The target was the bacterial damage-inducible protein DinB, or possibly one domain of it: MSATHALIKEIEQESASTIKMLERVPTDKFDWKPHEKSMTLKQLATHIAELPITIKIAATTDYLDFAEKSFSKPEINSAQDLVNLYQQSTATAISALKALKDEDLNLNWIMRSGEQVFFNAPKAVAVRTVALNHFYHHRGQLSVYLRLLNIPLPGVYGPSADEY

The starting binder was a 66-residue minibinder: DEFLERLNEASGDYVRLLDQYEDYYNEEAAEHGSIDAERFLDEDDELDRGYLARVAQIVADWRASQ

The predicted pose of the binder on its target:
Amino acid sequence: MSATHALIKEIEQESASTIKMLERVPTDKFDWKPHEKSMTLKQLATHIAELPITIKIAATTDYLDFAEKSFSKPEINSAQDLVNLYQQSTATAISALKALKDEDLNLNWIMRSGEQVFFNAPKAVAVRTVALNHFYHHRGQLSVYLRLLNIPLPGVYGPSADEY
Amino acid sequence: DEFLERLNEASGDYVRLLDQYEDYYNEEAAEHGSIDAERFLDEDDELDRGYLARVAQIVADWRASQ
Repeated sequence: MSATHALIKEIEQESASTIKMLERVPTDKFDWKPHEKSMTLKQLATHIAELPITIKIAATTDYLDFAEKSFSKPEINSAQDLVNLYQQSTATAISALKALKDEDLNLNWIMRSGEQVFFNAPKAVAVRTVALNHFYHHRGQLSVYLRLLNIPLPGVYGPSADEY
Repeated sequence: DEFLERLNEASGDYVRLLDQYEDYYNEEAAEHGSIDAERFLDEDDELDRGYLARVAQIVADWRASQ
């Protein structure tokens, strides 16, 4: 299996459980957070839903410069909006990976703000570290948020996972 | 490809640590209805830094071999 195909399969395998978790995000708790330094529930869930877009950017460009880019914030008013955004982001990421050759994963990619460089490594690292592992990290945080709000969790890496 | 294999291994190890970390705090939340949120944030940052340091070394090794 090619490296890009393996990445697509990983994204597809994770999407169903992620959708189930996003569906459970309560709108009336969007402004809730466990600590003053934490993201709100809305901020965290929206960030999770958007993260697959980073794969498209890394796959299709040589760099991302925040000094050049104006940011638009998605309008999120419901759990369905979160799910729609995630499905859209995921479809975009998969399409970009389908167009990427395996050898292009070794091409360099840069994330910066003007002269301040935050990331400078091969696209394989950008897809793995900046997008996928960052996504898993935040999805884990979301599971803790939902537990604190007494919302039942879907079985994402739950007791049936191979970690024990 | 050795580079991609090391990258995937580091990712798998990180996910395993995340699962253990999440299980701990999910259990605390279920038992007590609360967690030590400041500790949660601090330990979260520490896991992230450990993973990123390992990735940085994998990239440095790969570049030296080119």

The binder laid two helices across a mostly helical site. At one end, binder Phe3, Leu7, Val59 and Trp62 covered a largely nonpolar patch around target Pro122, Ala124 and Val125. In the middle, binder Ser11, Tyr14, Asp44 and Tyr51 hydrogen-bonded to a polar stretch comprising target Arg128, Thr129, Asn133, His137 and Gln141. At the other end, binder Tyr25, Asn26, Ala29, Ile35 and Phe40 gathered around target Val144, Arg147 and Leu148. All structures and outcomes here came from computer prediction, and none was measured.

The first design combined D1E and L7K and was predicted to weaken binding greatly. Binder Asp1 had only grazed target Asn106, whereas Leu7 had packed against target Ala124, Val125 and Arg128. The variant had no reliable pose, but a positive charge placed between nonpolar side chains and an arginine seemed the likelier problem.

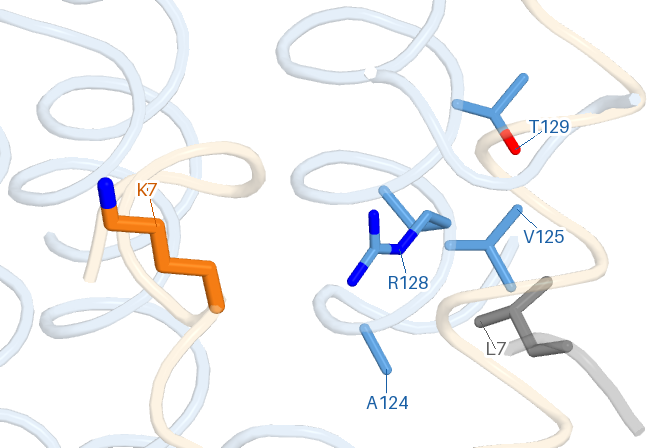
L7K overlaid on the parent pose near target Ala124, Val125 and Arg128, with the old side chain gray, the new one orange and target residues blue. Only one of the repeated predictions is pictured each time, with dashes for its possible hydrogen bonds; the text goes by what most predictions agree on, which may be fewer bonds.

With A29R and V59A, predicted binding was sharply reduced. Binder Ala29 had sat against target Arg147 and Leu148, and Val59 against target Ala121 and Val125. The model could not place this variant with confidence. Arginine may have crowded and repelled Arg147, while alanine may have left the nonpolar patch underfilled.

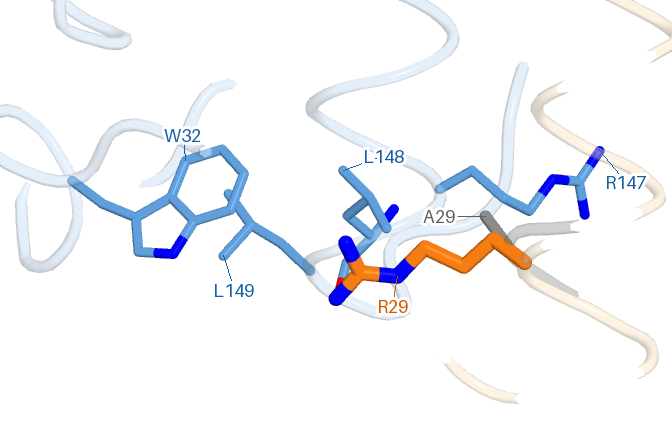
A29R overlaid on the parent pose beside target Arg147 and Leu148.

The next design carried N26V and F40V, and the modelled interface improved. In the first helix, binder Asn26 had hydrogen-bonded to target Ser143 and touched Val144; valine packed against both and also reached Arg147 and Leu153. Binder Glu22 took over the bond to Ser143. In the second helix, Val40 lost the contacts Phe40 had made with target Gln141 and Val144. Broader nonpolar packing at position 26 plausibly outweighed that loss, and this design became the parent sequence.

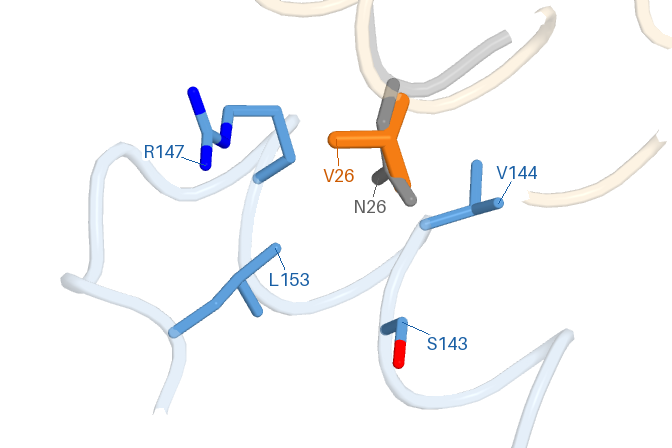
N26V among target Ser143, Val144, Arg147 and Leu153.

A37Q together with Y51F made the binder less likely to bind, by the model. Binder Gln37 kept alanine's contact with target His35 and added a hydrogen bond to target Ser38. Phe51 still packed against target Thr129 and Asn133 but lacked the hydroxyl that had bonded to them, and binder Tyr14 lost its bond to target His137. Leaving these polar groups without partners may have cost more than the new bond returned.

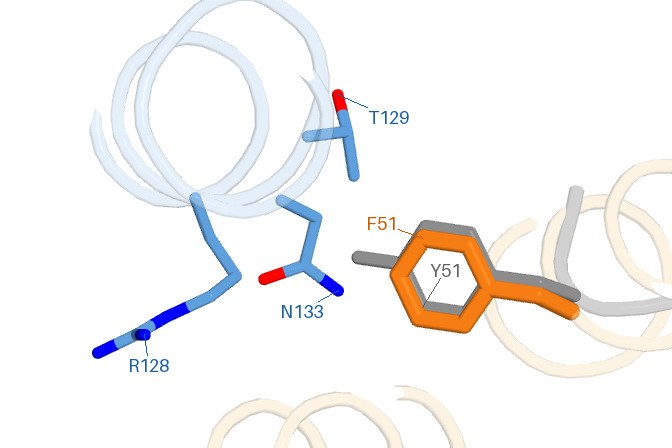
Y51F beside target Arg128, Thr129 and Asn133.

When L41Y was paired with R63W, the modelled interface deteriorated severely. Binder Leu41 had rested on target Lys37, while Arg63, near the binder's C terminus, had hydrogen-bonded to target Asn108 and the backbone of Asn120. No dependable pose emerged. Tryptophan could hardly have reproduced arginine's bonding, although the bulkier tyrosine may also have interfered.

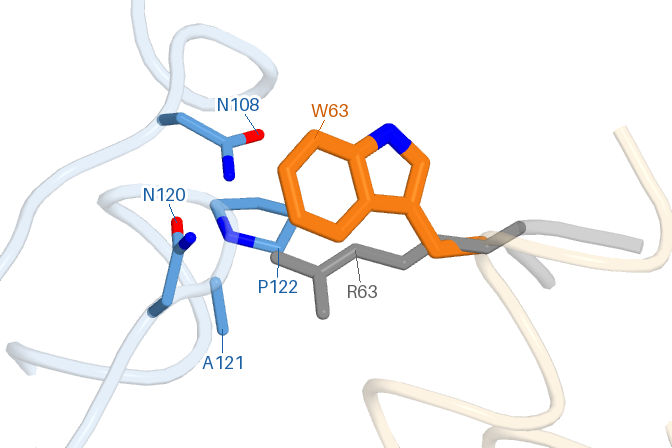
R63W near target Asn108, Asn120, Ala121 and Pro122.

V26D and R63I were predicted to weaken binding greatly, leaving the binder's position uncertain. Aspartate put a charge where binder Val26 had packed against target Val144 and Leu153, and nearby Arg147 evidently did not rescue the design. Isoleucine had no side-chain donors to replace the bonds from binder Arg63 to target Asn108 and Asn120. Either edit could have been responsible.

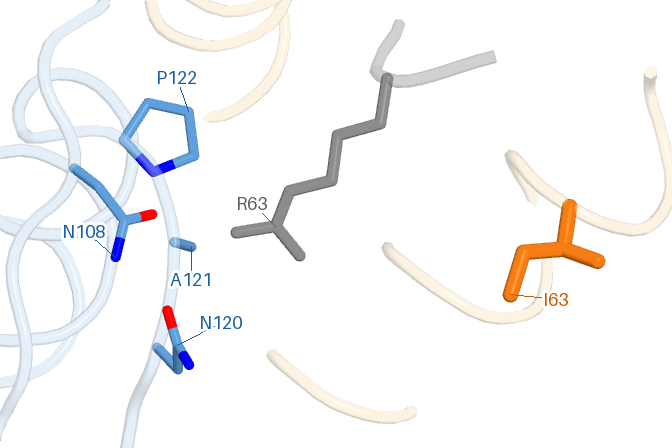
R63I overlaid on the parent pose near target Asn108 and Asn120.

Predicted binding fell steeply with F3Y and L4I. Binder Phe3 had packed against target Pro122 and Val125, but tyrosine instead touched and hydrogen-bonded to target Asn106. Ile4 packed against target Ala124, which Leu4 had only brushed, while binder Leu7 lost that contact and Asp44 lost its bond to target His137. The hydroxyl may have drawn the ring off the nonpolar patch, trading useful burial for a peripheral hydrogen bond.

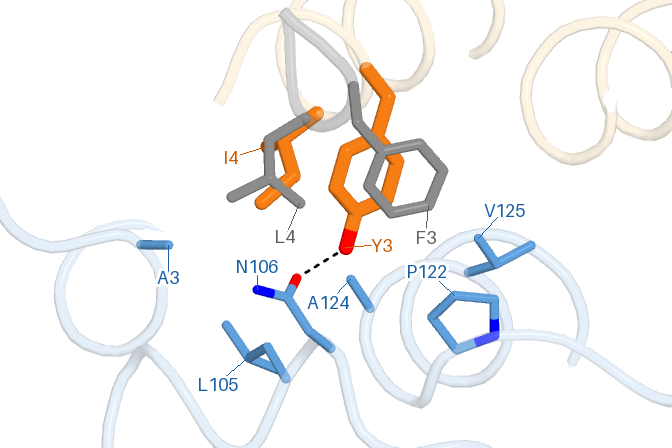
F3Y and L4I near target Asn106, Pro122, Ala124 and Val125.

The design with N8D and D19Q was less likely to bind, by the model. Both positions lay in the binder's first helix at the margin of the interface. Before and after the edits, residue 8 made only glancing contact with target Arg128, as did residue 19 with target Tyr157. The contacts did not explain the decline.

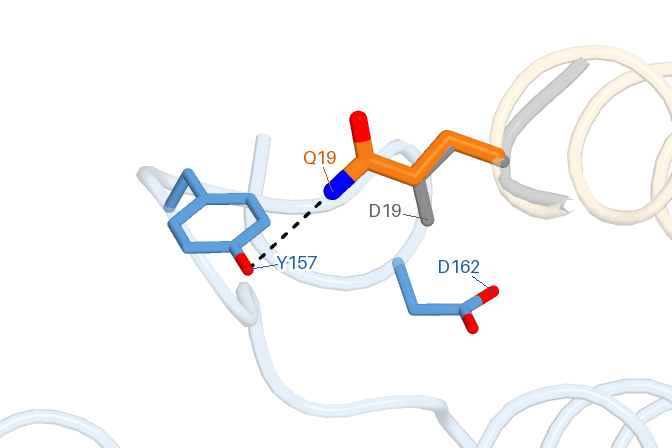
D19Q near target Tyr157 and Asp162.

N8H and S11T were predicted to weaken binding severely. Binder Asn8 had been marginal, but Ser11 had packed against target Arg128 and hydrogen-bonded to it and to Asn133. Threonine retained a hydroxyl, yet the model found no convincing pose. Its extra methyl group may not have fitted this close polar contact, though an effect of histidine could not be excluded.

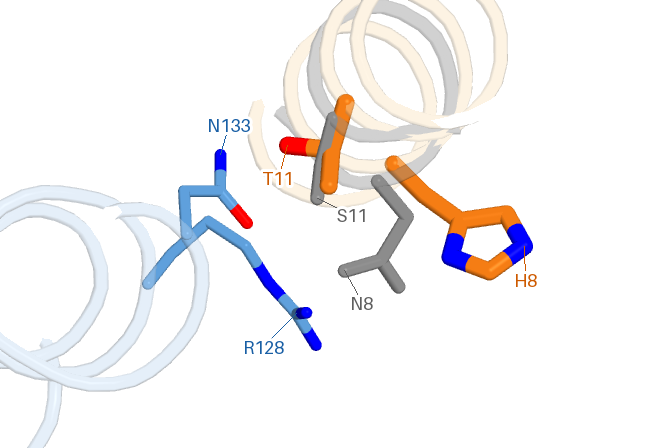
S11T and N8H beside target Arg128 and Asn133.

A37V alone left predicted binding essentially unchanged. Valine, early in the binder's second helix, touched target His35 just as alanine had. Binder Glu38 exchanged its contact with His35 for a salt bridge to target Lys37, with no net benefit. This edge of the site apparently had room for a larger group without rewarding it, and the edit was not kept.

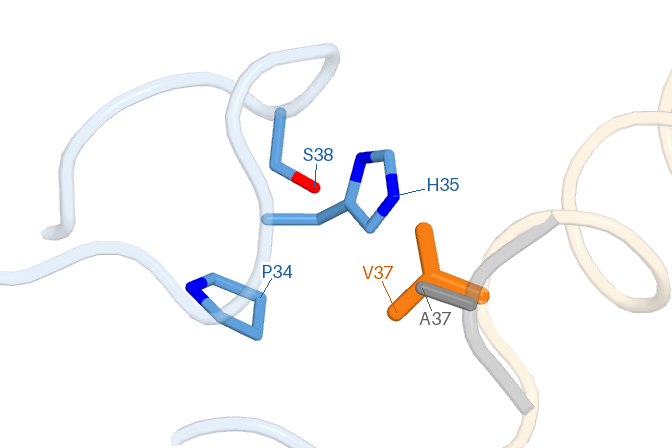
A37V beside target Pro34, His35 and Ser38.

The single edit V40W was predicted to strengthen binding. Binder Val40 had made no lasting contact, whereas tryptophan reached target Gln141, Val144 and Tyr145, and binder Leu41 regained its contact with target His35. The large ring probably filled space that valine had left empty, enough to offset the loss of binder Glu22's bond to target Ser143. This became the parent sequence.

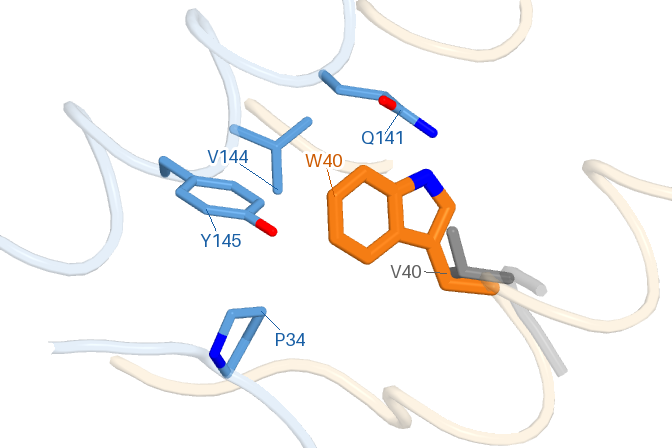
V40W among target Pro34, Gln141, Val144 and Tyr145.

With L4Y and L52A, the modelled interface was about as good as before. Binder Tyr4 packed against target Ala124 and hydrogen-bonded to Asn106, going beyond leucine's light touch, while Ala52 gave up a faint contact with target Thr129. Meanwhile, the bonds from binder Ser11 to target Arg128 and from binder Tyr51 to target Thr129 disappeared. Gains at the rim may have cancelled losses at the center, and the parent sequence stayed.

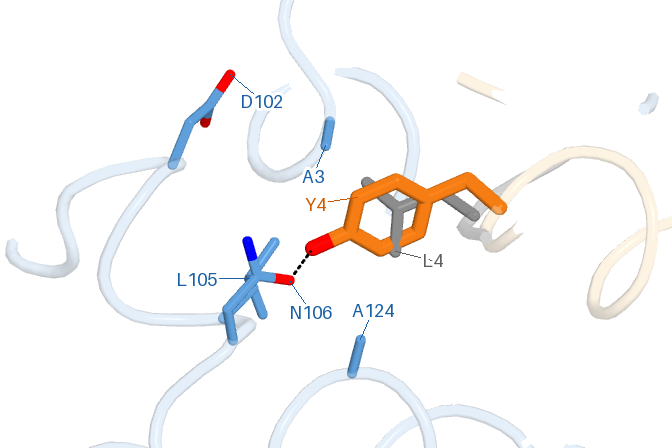
L4Y near target Ala3, Asn106 and Ala124.

E27D and A30D made no appreciable difference to predicted binding. Binder residue 27 stayed clear of the target in either form. Asp30 kept alanine's packing against target Arg147 and added a salt bridge to it. Such a pairing at the edge of a site may barely repay the cost of shedding water, and neither edit was carried forward.

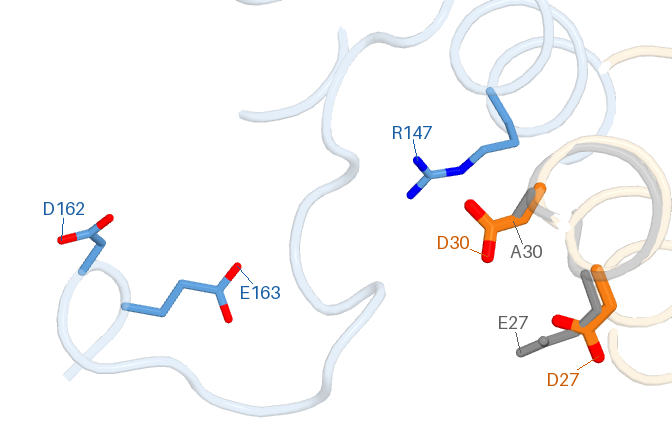
A30D and E27D with target Arg147, Asp162 and Glu163.

The modelled interface deteriorated sharply with Y51K and W62S, and the binder had no trustworthy placement. Binder Tyr51 had both packed against and bonded to target Thr129 and Asn133, while Trp62 had covered target Asn106 and Pro122. The edits stripped aromatic surface from both parts of the second helix, and lysine also brought a positive charge near target Arg128. Any of these effects could have contributed.

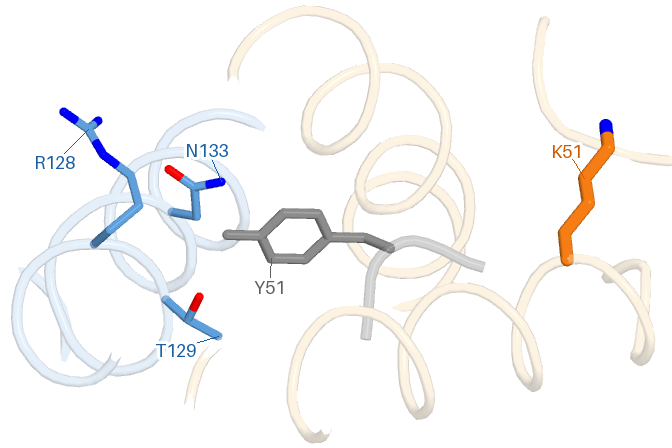
Y51K overlaid on the parent pose near target Arg128, Thr129 and Asn133.

L7Y with W40L made the binder far less likely to bind, by the model, which gave no reliable pose. Tyrosine may have been too large for binder Leu7's place against target Ala124, Val125 and Arg128. Leucine probably covered less of target Gln141, Val144 and Tyr145 than Trp40 had. Because the still smaller valine had been tolerated at position 40, suspicion fell more on L7Y.

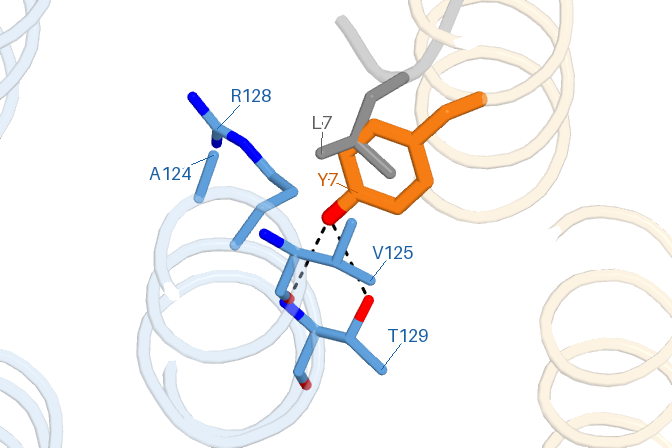
L7Y beside target Ala124, Val125, Arg128 and Thr129.

Predicted binding was improved by E22A and Y25W. Binder Ala22 sat against target Gly140 as glutamate had, Trp25 took over tyrosine's contact with target Val144, and binder Trp40 now also reached target Pro34. Alanine may have fitted the bare backbone at Gly140 without burying a charge, and the larger ring may have covered Val144 better. The edits were not tested apart, and both entered the parent sequence.

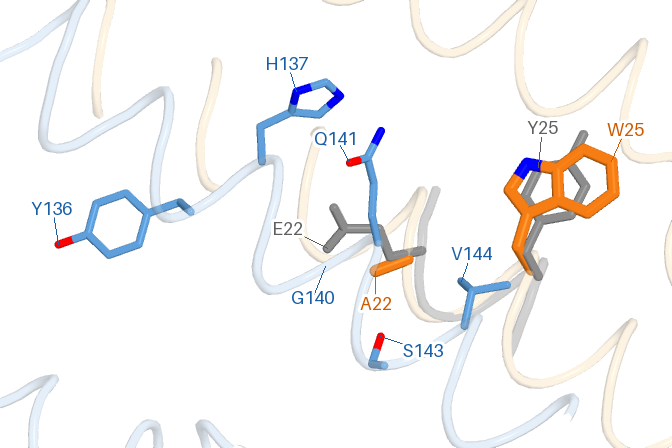
E22A and Y25W near target Gly140, Ser143 and Val144.

With Q20R and W62F, the modelled interface improved. Binder residue 20 had no stable target contact before or after, and Phe62 touched target Asn106 and Pro122 just as tryptophan had. Elsewhere, binder Leu47 gained contact with target His137, while binder Glu38 lost its salt bridge to target Lys37 and some second-helix packing lapsed. The smaller ring may have let that helix settle differently, but the contacts offered no clear explanation. Both edits were carried forward.

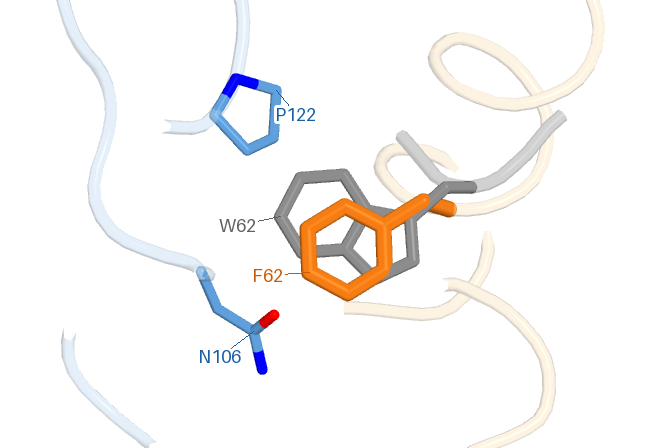
W62F beside target Asn106 and Pro122.

L18T combined with R63I reduced predicted binding greatly, and the pose became uncertain. Binder Leu18 had packed against the rings of target Tyr136 and His137, which the shorter, more polar threonine was unlikely to cover as well. Isoleucine again removed the groups with which binder Arg63 had bonded to target Asn108 and Asn120. Every replacement of Arg63 had fared badly, though always alongside another edit.

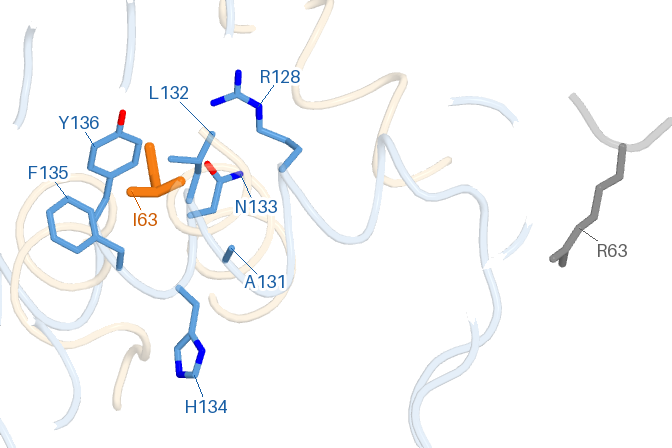
R63I overlaid on the parent pose, with target Arg128 and Ala131 through Tyr136 drawn.

The best design overall differed from the start by Q20R, E22A, Y25W, N26V, F40W and W62F. It had a confidently modelled interface and greatly improved predicted binding: DEFLERLNEASGDYVRLLDRYADYWVEEAAEHGSIDAERWLDEDDELDRGYLARVAQIVADFRASQ

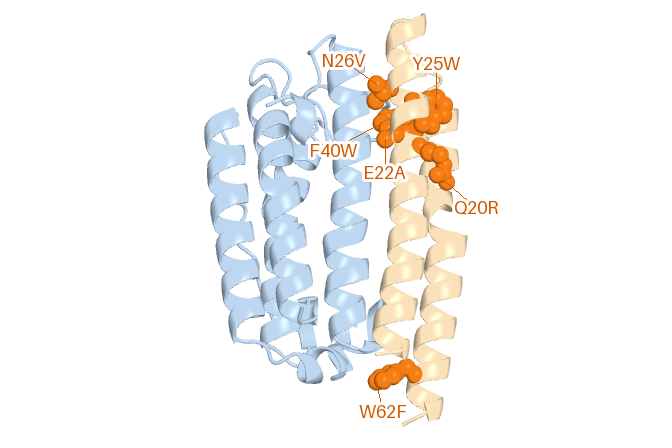
The final complex, with the target pale blue, the binder pale orange and side chains that differ from the start as orange spheres.

Taken together, the predictions favored nonpolar packing at both ends of the site and well-matched polar groups between them. Around target Val144, they favored binder Trp40, the only improvement isolated by a single edit, along with Val26, Trp25 and a small Ala22 over target Gly140. Around target Pro122 to Val125, they favored Phe3, Leu7, Val59 and a phenylalanine at binder position 62. In the middle, the best models kept binder Leu18 on target Tyr136 and His137, and hydrogen bonds from binder Ser11, Asp44 and Tyr51 to the stretch from target Arg128 to Gln141. They also kept binder Arg63 as a donor to target Asn108 and Asn120.

The predictions disfavored designs that put charge at binder positions 7, 26 or 29, enlarged Leu7 or Ser11, added a hydroxyl to Phe3, removed the one on Tyr51, or replaced Arg63, although each of these warnings rested on paired edits. New hydrogen bonds and salt bridges at the rim brought no predicted gain in the designs that added them through positions 4, 30 or 37. The model favored filling the space beside target Val144 and Tyr145 while preserving the polar center.